# Reshaping a nanobody against a darcynin family protein

The target is a darcynin family protein from Streptomycetaceae: MTYTILLTCDFAPSWLAFSRAERKRYRAEHVLPVFARHAGRITARFYDSESFHAEFSDLIRLETERLEHYFLLIEELRDCPLLVEGHVELRESFIAVENGYRVIPEAVLGTPTDTAARRSTDKELI

The starting binder is a nanobody: QVQLVESGGGSVQAGGSLRLSCAASGQTFNIEIFGWFRQAPGKEREGVAALYPEYGITYYADSVKGRFTVSLDNAKNTVYLQMNSLKPEDTALYYCAAMLDDEDEGSINEFFAYWGQGTQVTVSA

Here is the predicted structure of the unmutated complex.
Amino acid sequence: MTYTILLTCDFAPSWLAFSRAERKRYRAEHVLPVFARHAGRITARFYDSESFHAEFSDLIRLETERLEHYFLLIEELRDCPLLVEGHVELRESFIAVENGYRVIPEAVLGTPTDTAARRSTDKELI
Amino acid sequence: QVQLVESGGGSVQAGGSLRLSCAASGQTFNIEIFGWFRQAPGKEREGVAALYPEYGITYYADSVKGRFTVSLDNAKNTVYLQMNSLKPEDTALYYCAAMLDDEDEGSINEFFAYWGQGTQVTVSA
Repeated sequence: MTYTILLTCDFAPSWLAFSRAERKRYRAEHVLPVFARHAGRITARFYDSESFHAEFSDLIRLETERLEHYFLLIEELRDCPLLVEGHVELRESFIAVENGYRVIPEAVLGTPTDTAARRSTDKELI
Repeated sequence: QVQLVESGGGSVQAGGSLRLSCAASGQTFNIEIFGWFRQAPGKEREGVAALYPEYGITYYADSVKGRFTVSLDNAKNTVYLQMNSLKPEDTALYYCAAMLDDEDEGSINEFFAYWGQGTQVTVSA
């Protein structure tokens, strides 16, 4: 069974005030190691919004066979300086199962543009 | 647009050393991260080491810290994994992987989108 997790992020003014080079260095030092630690068990896809020039994704799609890996990753991510210092906030997470439409009716059909379906699923996640 | 080819795998006795190589070709100037991964029979794939060439930042799994070293030869576009003090539990298929830095806005960037075919390391007691 494959779980898909969608994370949305909000950027604080403090993050956007860094230079492009400073954001890339910060990401490489503090953020990417968290994802690298789990990359054998979690695939991650980063989506960058055209509106922000943030050098960090406002939407992250994760895939894993076991939710335990996601929970470990998210705990490590919340402890990294990016989130602890308030430069980025994790706003929402959505969890779906592969073929969850047949089992759980709110499943995502493989496109990030289905925001209305996301809201229905979001009420079930807490 | 990047191809990765591993080499250097083989059999060695416990306490021995091996050096794995991963030659990168294609659009290698965009590689942001090189990674080494391994998968033992019946286990999930795990991260072993990573290298961020632009900043010289390295990461190692706790199980290999102090024994394994990742490095890069920019002239050859080749990343190495030096494995010392090998143990039977290091027996696995070892993979090289890469993440590219796509600077276009609105792009989708998969963490470790490119993988080699793997090279077998076997450590006998």

Residues are numbered sequentially along each chain, without an antibody numbering scheme. Every structure here is a model, and the outcomes come from computed assessments of the interface rather than measured affinities.

The site has a helical stretch, from about target Arg20 to Ala39, and a strand around target Phe46. The nanobody's CDR1 and CDR2 loops meet the helical part, while CDR3 reaches both that and the strand. A script chooses the swaps, and each variant is built on the running best and compared with it.

## CDR2 and CDR3 across the helix and strand

The first variant swaps binder Tyr52 to Phe, Phe111 to Met and Phe112 to Pro, and is predicted to bind worse. Originally, Tyr52 rests on target Ala28 and Leu32, Phe111 lies among target Leu32, Phe35 and Phe46, and Phe112 covers target Ala36 and Ala39. The variant has no reliable pose. Losing neighbouring rings from a hydrophobic patch could be costly, but the swaps cannot be judged separately.

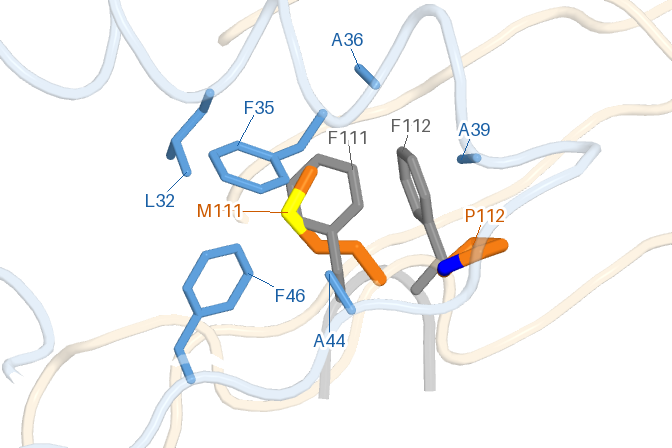
Phe111 to Met and Phe112 to Pro near target Leu32, Phe35 and Phe46, with old side chains in gray, new ones in orange and target residues in blue. Throughout, dashed lines are the polar contacts of just the one model drawn; the text counts only contacts that most of the models share.

Swapping binder Tyr52 to His on its own is predicted to boost binding. The smaller ring keeps target Ala28 and lets go of Leu32, while nearby binder Glu54 gains a salt bridge to target Lys24. Histidine may let CDR2 settle closer to that charge. His52 joins the running best.

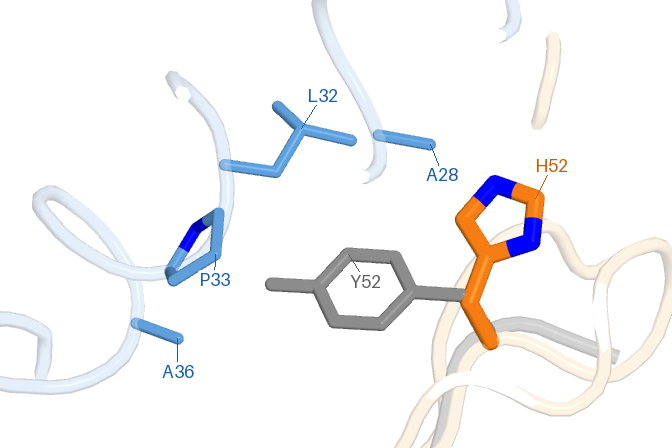
Tyr52 to His beside target Ala28, Leu32, Pro33 and Ala36.

Binder Ser107 to Arg, in CDR3, is predicted to be neutral. Serine hydrogen-bonds to the backbone of target Asp48, whereas arginine forms a salt bridge with target Glu50. The bridge from binder Glu54 to target Lys24 disappears, so gains and losses may cancel. Serine stays.

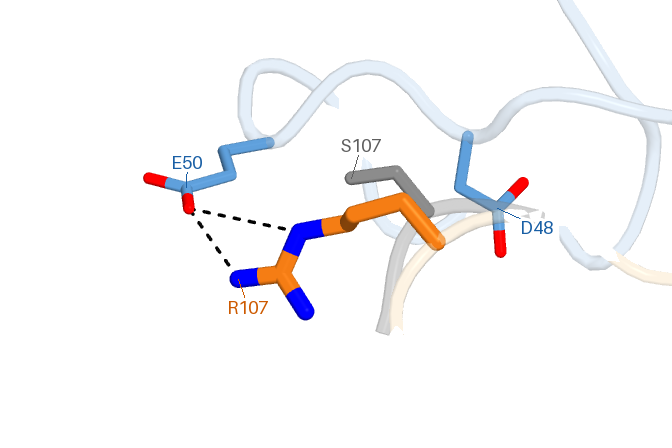
Ser107 to Arg with target Asp48 and Glu50.

For binder Asp101 to Gln together with Phe111 to Tyr, the predicted effect is negative. Asp101 has a salt bridge to target Lys24, which the uncharged glutamine only grazes. Tyr111 keeps target Leu32, Phe35 and Phe46 and hydrogen-bonds to the Leu32 backbone, but stops touching Ala36 and Ala39. The lost charge pair is a plausible cause, though this variant does not isolate it.

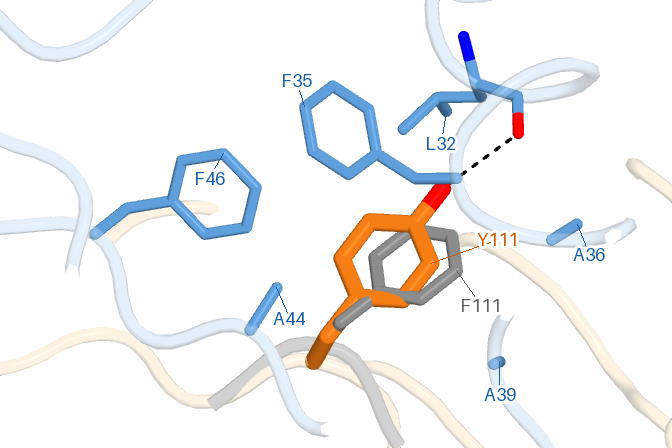
Phe111 to Tyr among target Leu32, Phe35, Ala36, Ala39 and Phe46.

Binder Ile57 to Met, Tyr59 to Val and Glu110 to Met are together predicted to diminish binding sharply. In the running best, Ile57 lies against target Ala28 and Glu29, Tyr59 against target Pro33, and Glu110 against target Thr43 and Arg45. The swaps alter CDR2's packing and remove an acid beside an arginine, but with no trustworthy pose the cause stays open.

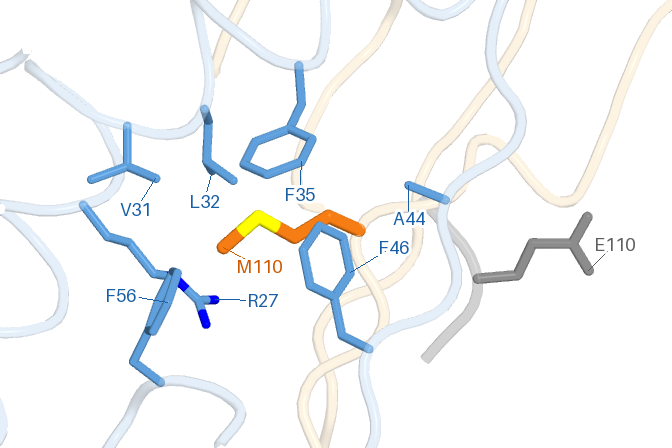
Glu110 to Met, laid onto the earlier design's pose, with target Arg27, Val31, Leu32, Phe35 and Phe46.

The combination of binder Tyr55 to Phe, Glu110 to Gln and Phe111 to Tyr is predicted to be beneficial. Phe55 stays on target Lys24 and Arg25 but leaves Ala28. Gln110 gives up target Thr43 and hydrogen-bonds to target Arg45, as an amide can without any charge. Tyr111 narrows its packing to target Phe35 and Phe46, while binder Phe112 gains target Leu32, suggesting that the rings share the patch differently. All three swaps carry forward.

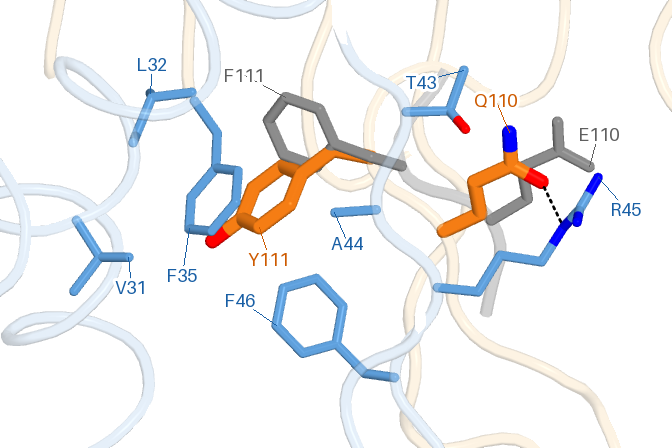
Phe111 to Tyr and Glu110 to Gln with target Phe35, Thr43, Arg45 and Phe46.

## The patch around target Phe35 and Phe46

With binder Tyr111 to Arg alone, the nanobody is predicted to bind much worse. The pose shifts, and the arginine leaves target Phe35 and Phe46 for target Thr43, close to the like charge of target Arg45. Binder Tyr59 also loses target Ala36 and Arg37. A cation seems poorly suited to a hydrophobic patch with a positive rim.

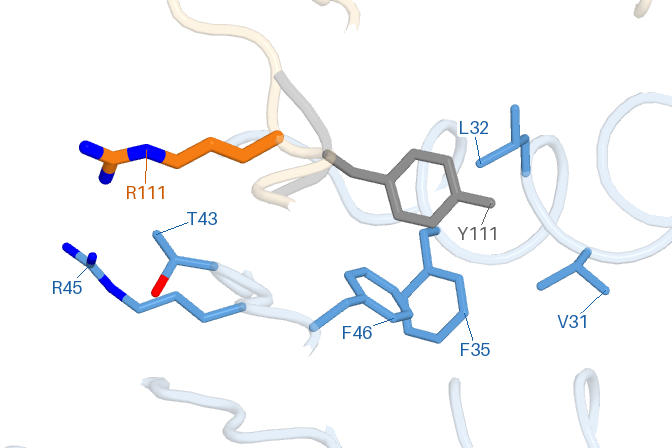
Tyr111 to Arg with target Phe35, Thr43, Arg45 and Phe46.

The predicted effect of binder Ile57 to Gly, Asp101 to Glu and Tyr111 to Thr is strongly negative. No dependable pose emerges. Glycine removes the side chain that meets target Ala28 and Glu29, glutamate lengthens the acid paired with target Lys24, and threonine offers target Phe35 and Phe46 far less surface than a ring. Any of these could contribute.

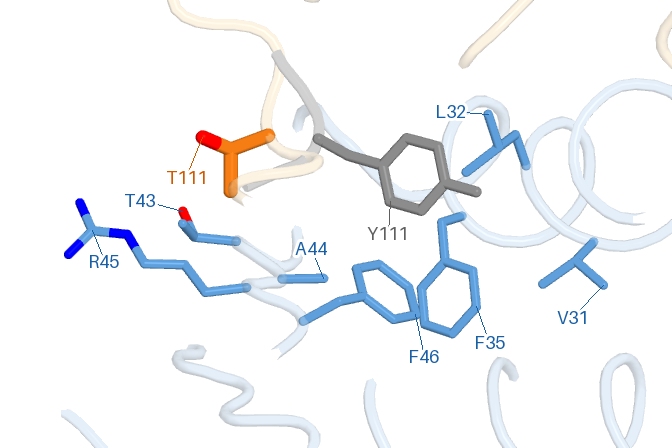
Tyr111 to Thr with target Leu32, Phe35 and Phe46.

Binder Ile108 to Leu plus Phe112 to Leu is predicted to be highly deleterious. Before the swaps, Ile108 sits on target Arg45 and Tyr47, and Phe112 on target Leu32, Ala36 and Ala39. Afterwards the model cannot place the nanobody with confidence. Both positions remain hydrophobic, so shape may matter: leucine branches differently from isoleucine and lacks phenylalanine's flat face.

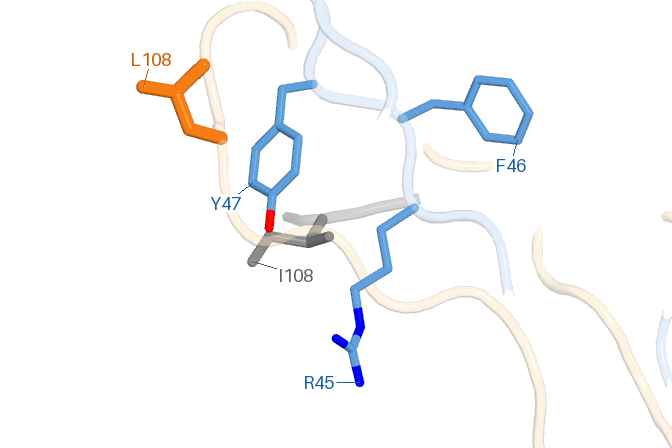
Ile108 to Leu, laid onto the earlier design's pose, with target Arg45, Phe46 and Tyr47.

Returning binder Tyr111 to Phe is predicted to diminish binding. Phenylalanine actually touches more of the target, adding Leu32, Ala36, Ala39 and Ala44 to Phe35 and Phe46, so its own contacts do not explain the result. Elsewhere, binder Phe112 loses target Leu32, binder Tyr59 loses target Ala36, and binder Glu32 loses target Lys24. This single swap shows that tyrosine is favored in this background, perhaps because of how its neighbours settle.

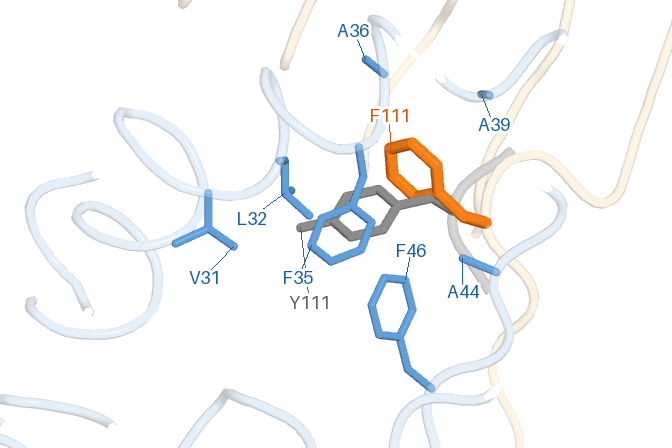
Tyr111 to Phe with target Leu32, Phe35, Ala36, Ala39 and Phe46.

## The helix face and the CDR3 loop

A variant with binder His52 to Lys, Tyr59 to Arg and Ile108 to Leu is predicted to bind far worse. In the running best, His52 touches target Ala28, Tyr59 spans target Pro33, Ala36 and Arg37, and Ile108 meets the strand. New positive charges facing an already basic helix may be unwelcome, but no credible pose is available to check that.

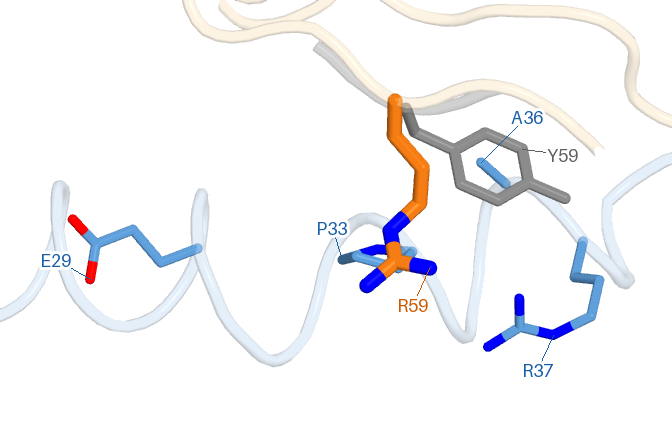
Tyr59 to Arg, laid onto the earlier design's pose, with target Glu29, Pro33, Ala36 and Arg37.

Binder Glu103 to Tyr with Phe112 to Ile has a large negative predicted effect. Glu103 only brushes target Arg20, whereas Phe112 covers target Leu32, Ala36 and Ala39. The pose moves, and neither replacement holds a stable contact. The ring has more packing to lose, which makes it the likelier cause, though not a proven one.

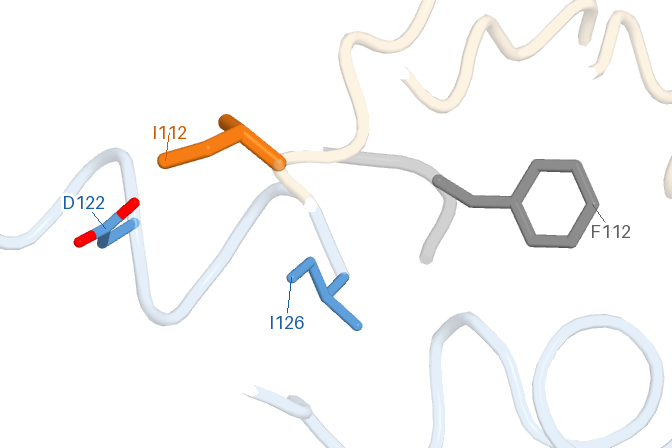
Phe112 to Ile, with the old binder laid onto the new pose and target Asp122 and Ile126 drawn.

Swapping binder Ile57 to Lys and Ile108 to Leu is predicted to diminish binding greatly. The isoleucines lie against target Ala28 and Glu29 and target Arg45 and Tyr47, respectively, and without them the pose is unresolved. Leu108 has appeared repeatedly in such variants, but always with other swaps, so it remains only a suspect.

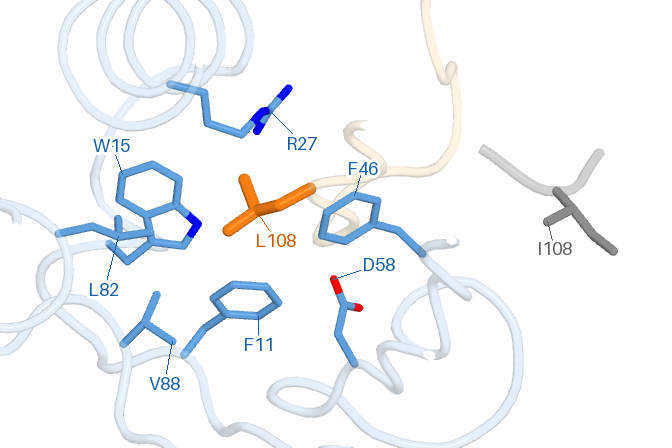
Ile108 to Leu, laid onto the earlier design's pose, with target Phe11, Trp15, Arg27, Phe46 and Asp58.

## The charged edges and nearby packing

Pairing binder Ile33 to Ala, in CDR1, with Ser107 to Arg is predicted to boost binding. Alanine keeps isoleucine's contact with target Leu32. Where Ser107 has no lasting contact, Arg107 lies against target Asp48 and forms a salt bridge with target Asp58. Binder Asp101 adds a bridge to target Arg27, and binder His52 reaches target Leu32. Since Arg107 alone was predicted to be neutral earlier, the gain may depend on the smaller Ala33 or on the intervening swaps. Both enter the running best.

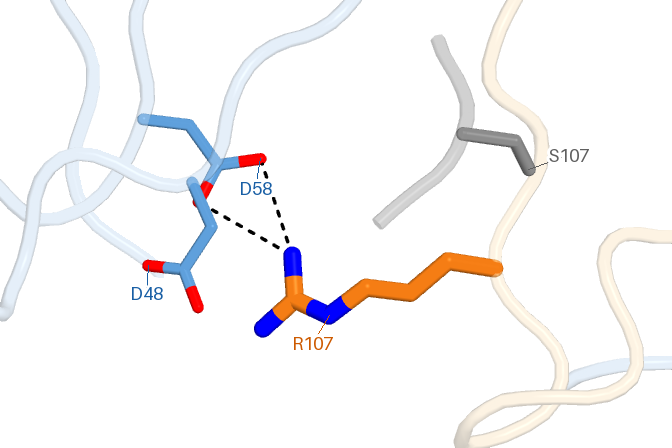
Ser107 to Arg, with the old binder laid onto the new pose, near target Asp48 and Asp58.

Binder Gly106 to Asp, Gln110 to Tyr and Phe112 to Ile are jointly predicted to be deleterious. Gly106's backbone hydrogen bond to target Arg27 goes, and the aspartate hardly reaches target Phe46. Tyr110 abandons target Arg45 for Arg27, Val31, Leu32 and Phe35, while Ile112 keeps only Phe35 from its former patch. The new packing apparently fails to repay what the rearranged loop gives up.

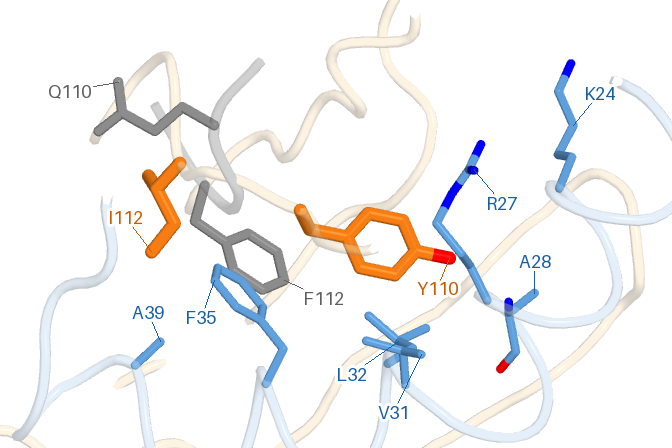
Gln110 to Tyr and Phe112 to Ile, with the old binder laid onto the new pose, near target Arg27, Val31, Leu32 and Phe35.

With binder Phe55 to Gln and Gln110 to Val, the design is predicted to bind much worse. Gln55 hydrogen-bonds to target Arg25 but loses the ring's contact with Lys24. Val110 trades the hydrogen bond to target Arg45 for packing on Val31, Leu32, Phe35 and Phe46, and binder Ala33 loses target Leu32. A hydrophobic residue at 110 may draw the loop out of place, although the swap at 55 could matter as much.

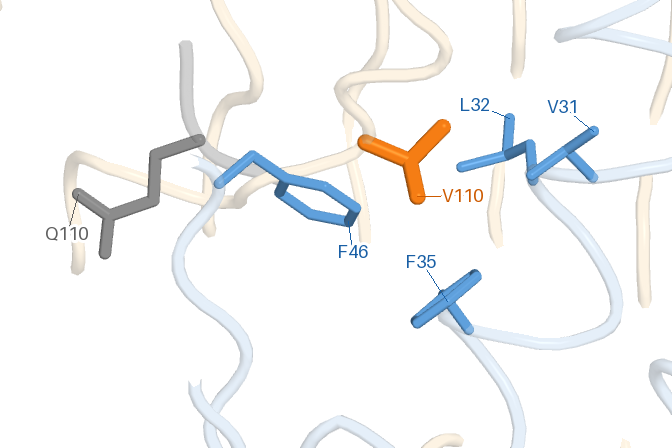
Gln110 to Val, with the old binder laid onto the new pose, near target Val31, Leu32, Phe35 and Phe46.

Binder Glu32 to Arg with Phe55 to Tyr is predicted to leave binding about unchanged. Tyr55 lies on target Lys24, Arg25 and Ala28 just as phenylalanine does. Arg32 gives up glutamate's salt bridge to target Arg27 and sits near the like charge of target Lys24, and the bridge from binder Arg107 to target Asp58 also goes. The contacts do not explain why this costs so little. Neither swap is kept.

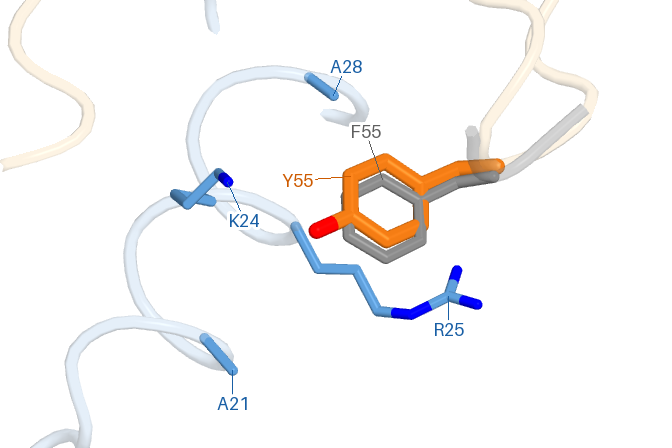
Phe55 to Tyr with target Ala21, Lys24, Arg25 and Ala28.

## What this target asks of a binder

The overall best design carries Ile33 to Ala, Tyr52 to His, Tyr55 to Phe, Ser107 to Arg, Glu110 to Gln and Phe111 to Tyr. It has a confidently modelled interface and is predicted to bind far better than the starting nanobody.

Its sequence is: QVQLVESGGGSVQAGGSLRLSCAASGQTFNIEAFGWFRQAPGKEREGVAALHPEFGITYYADSVKGRFTVSLDNAKNTVYLQMNSLKPEDTALYYCAAMLDDEDEGRINQYFAYWGQGTQVTVSA

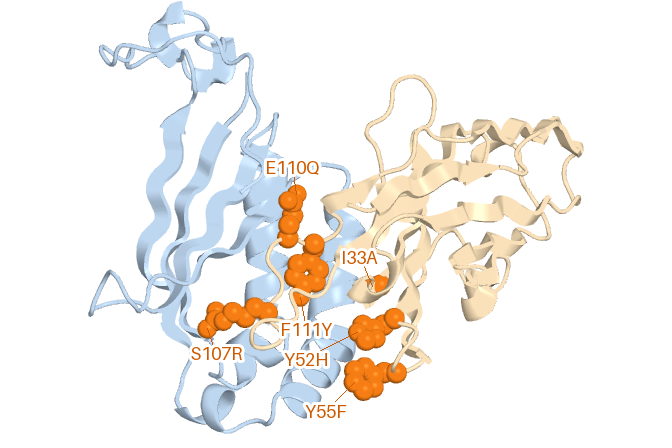
The final complex, with the target in pale blue, the binder in pale orange and side chains that differ from the start as orange spheres.

The predictions favor aromatic rings over the patch formed by target Leu32, Phe35, Ala36, Ala39 and Phe46: tyrosine at binder 111 and phenylalanine at 112. Along the helix they favor His52 and a ring at binder 55, with Ala33 accommodated against target Leu32. Single swaps support His52 and Tyr111, while the other preferences rest on combined swaps and modelled contacts.

Around that core, the favored design sets binder Glu54 and Asp101 against target Lys24, with Asp101 also reaching Arg27. It places polar Gln110 at target Arg45 and Arg107 near target Asp48 and Asp58, and keeps a backbone hydrogen bond from binder Asn109 to target Phe46.

The predictions argue against arginine at binder 111, against losing the ring at 112 and against hydrophobic residues at 110. They also favor leaving binder Ile57, Tyr59 and Ile108 alone, since every variant that changed one lost its reliable pose, though none changed one in isolation.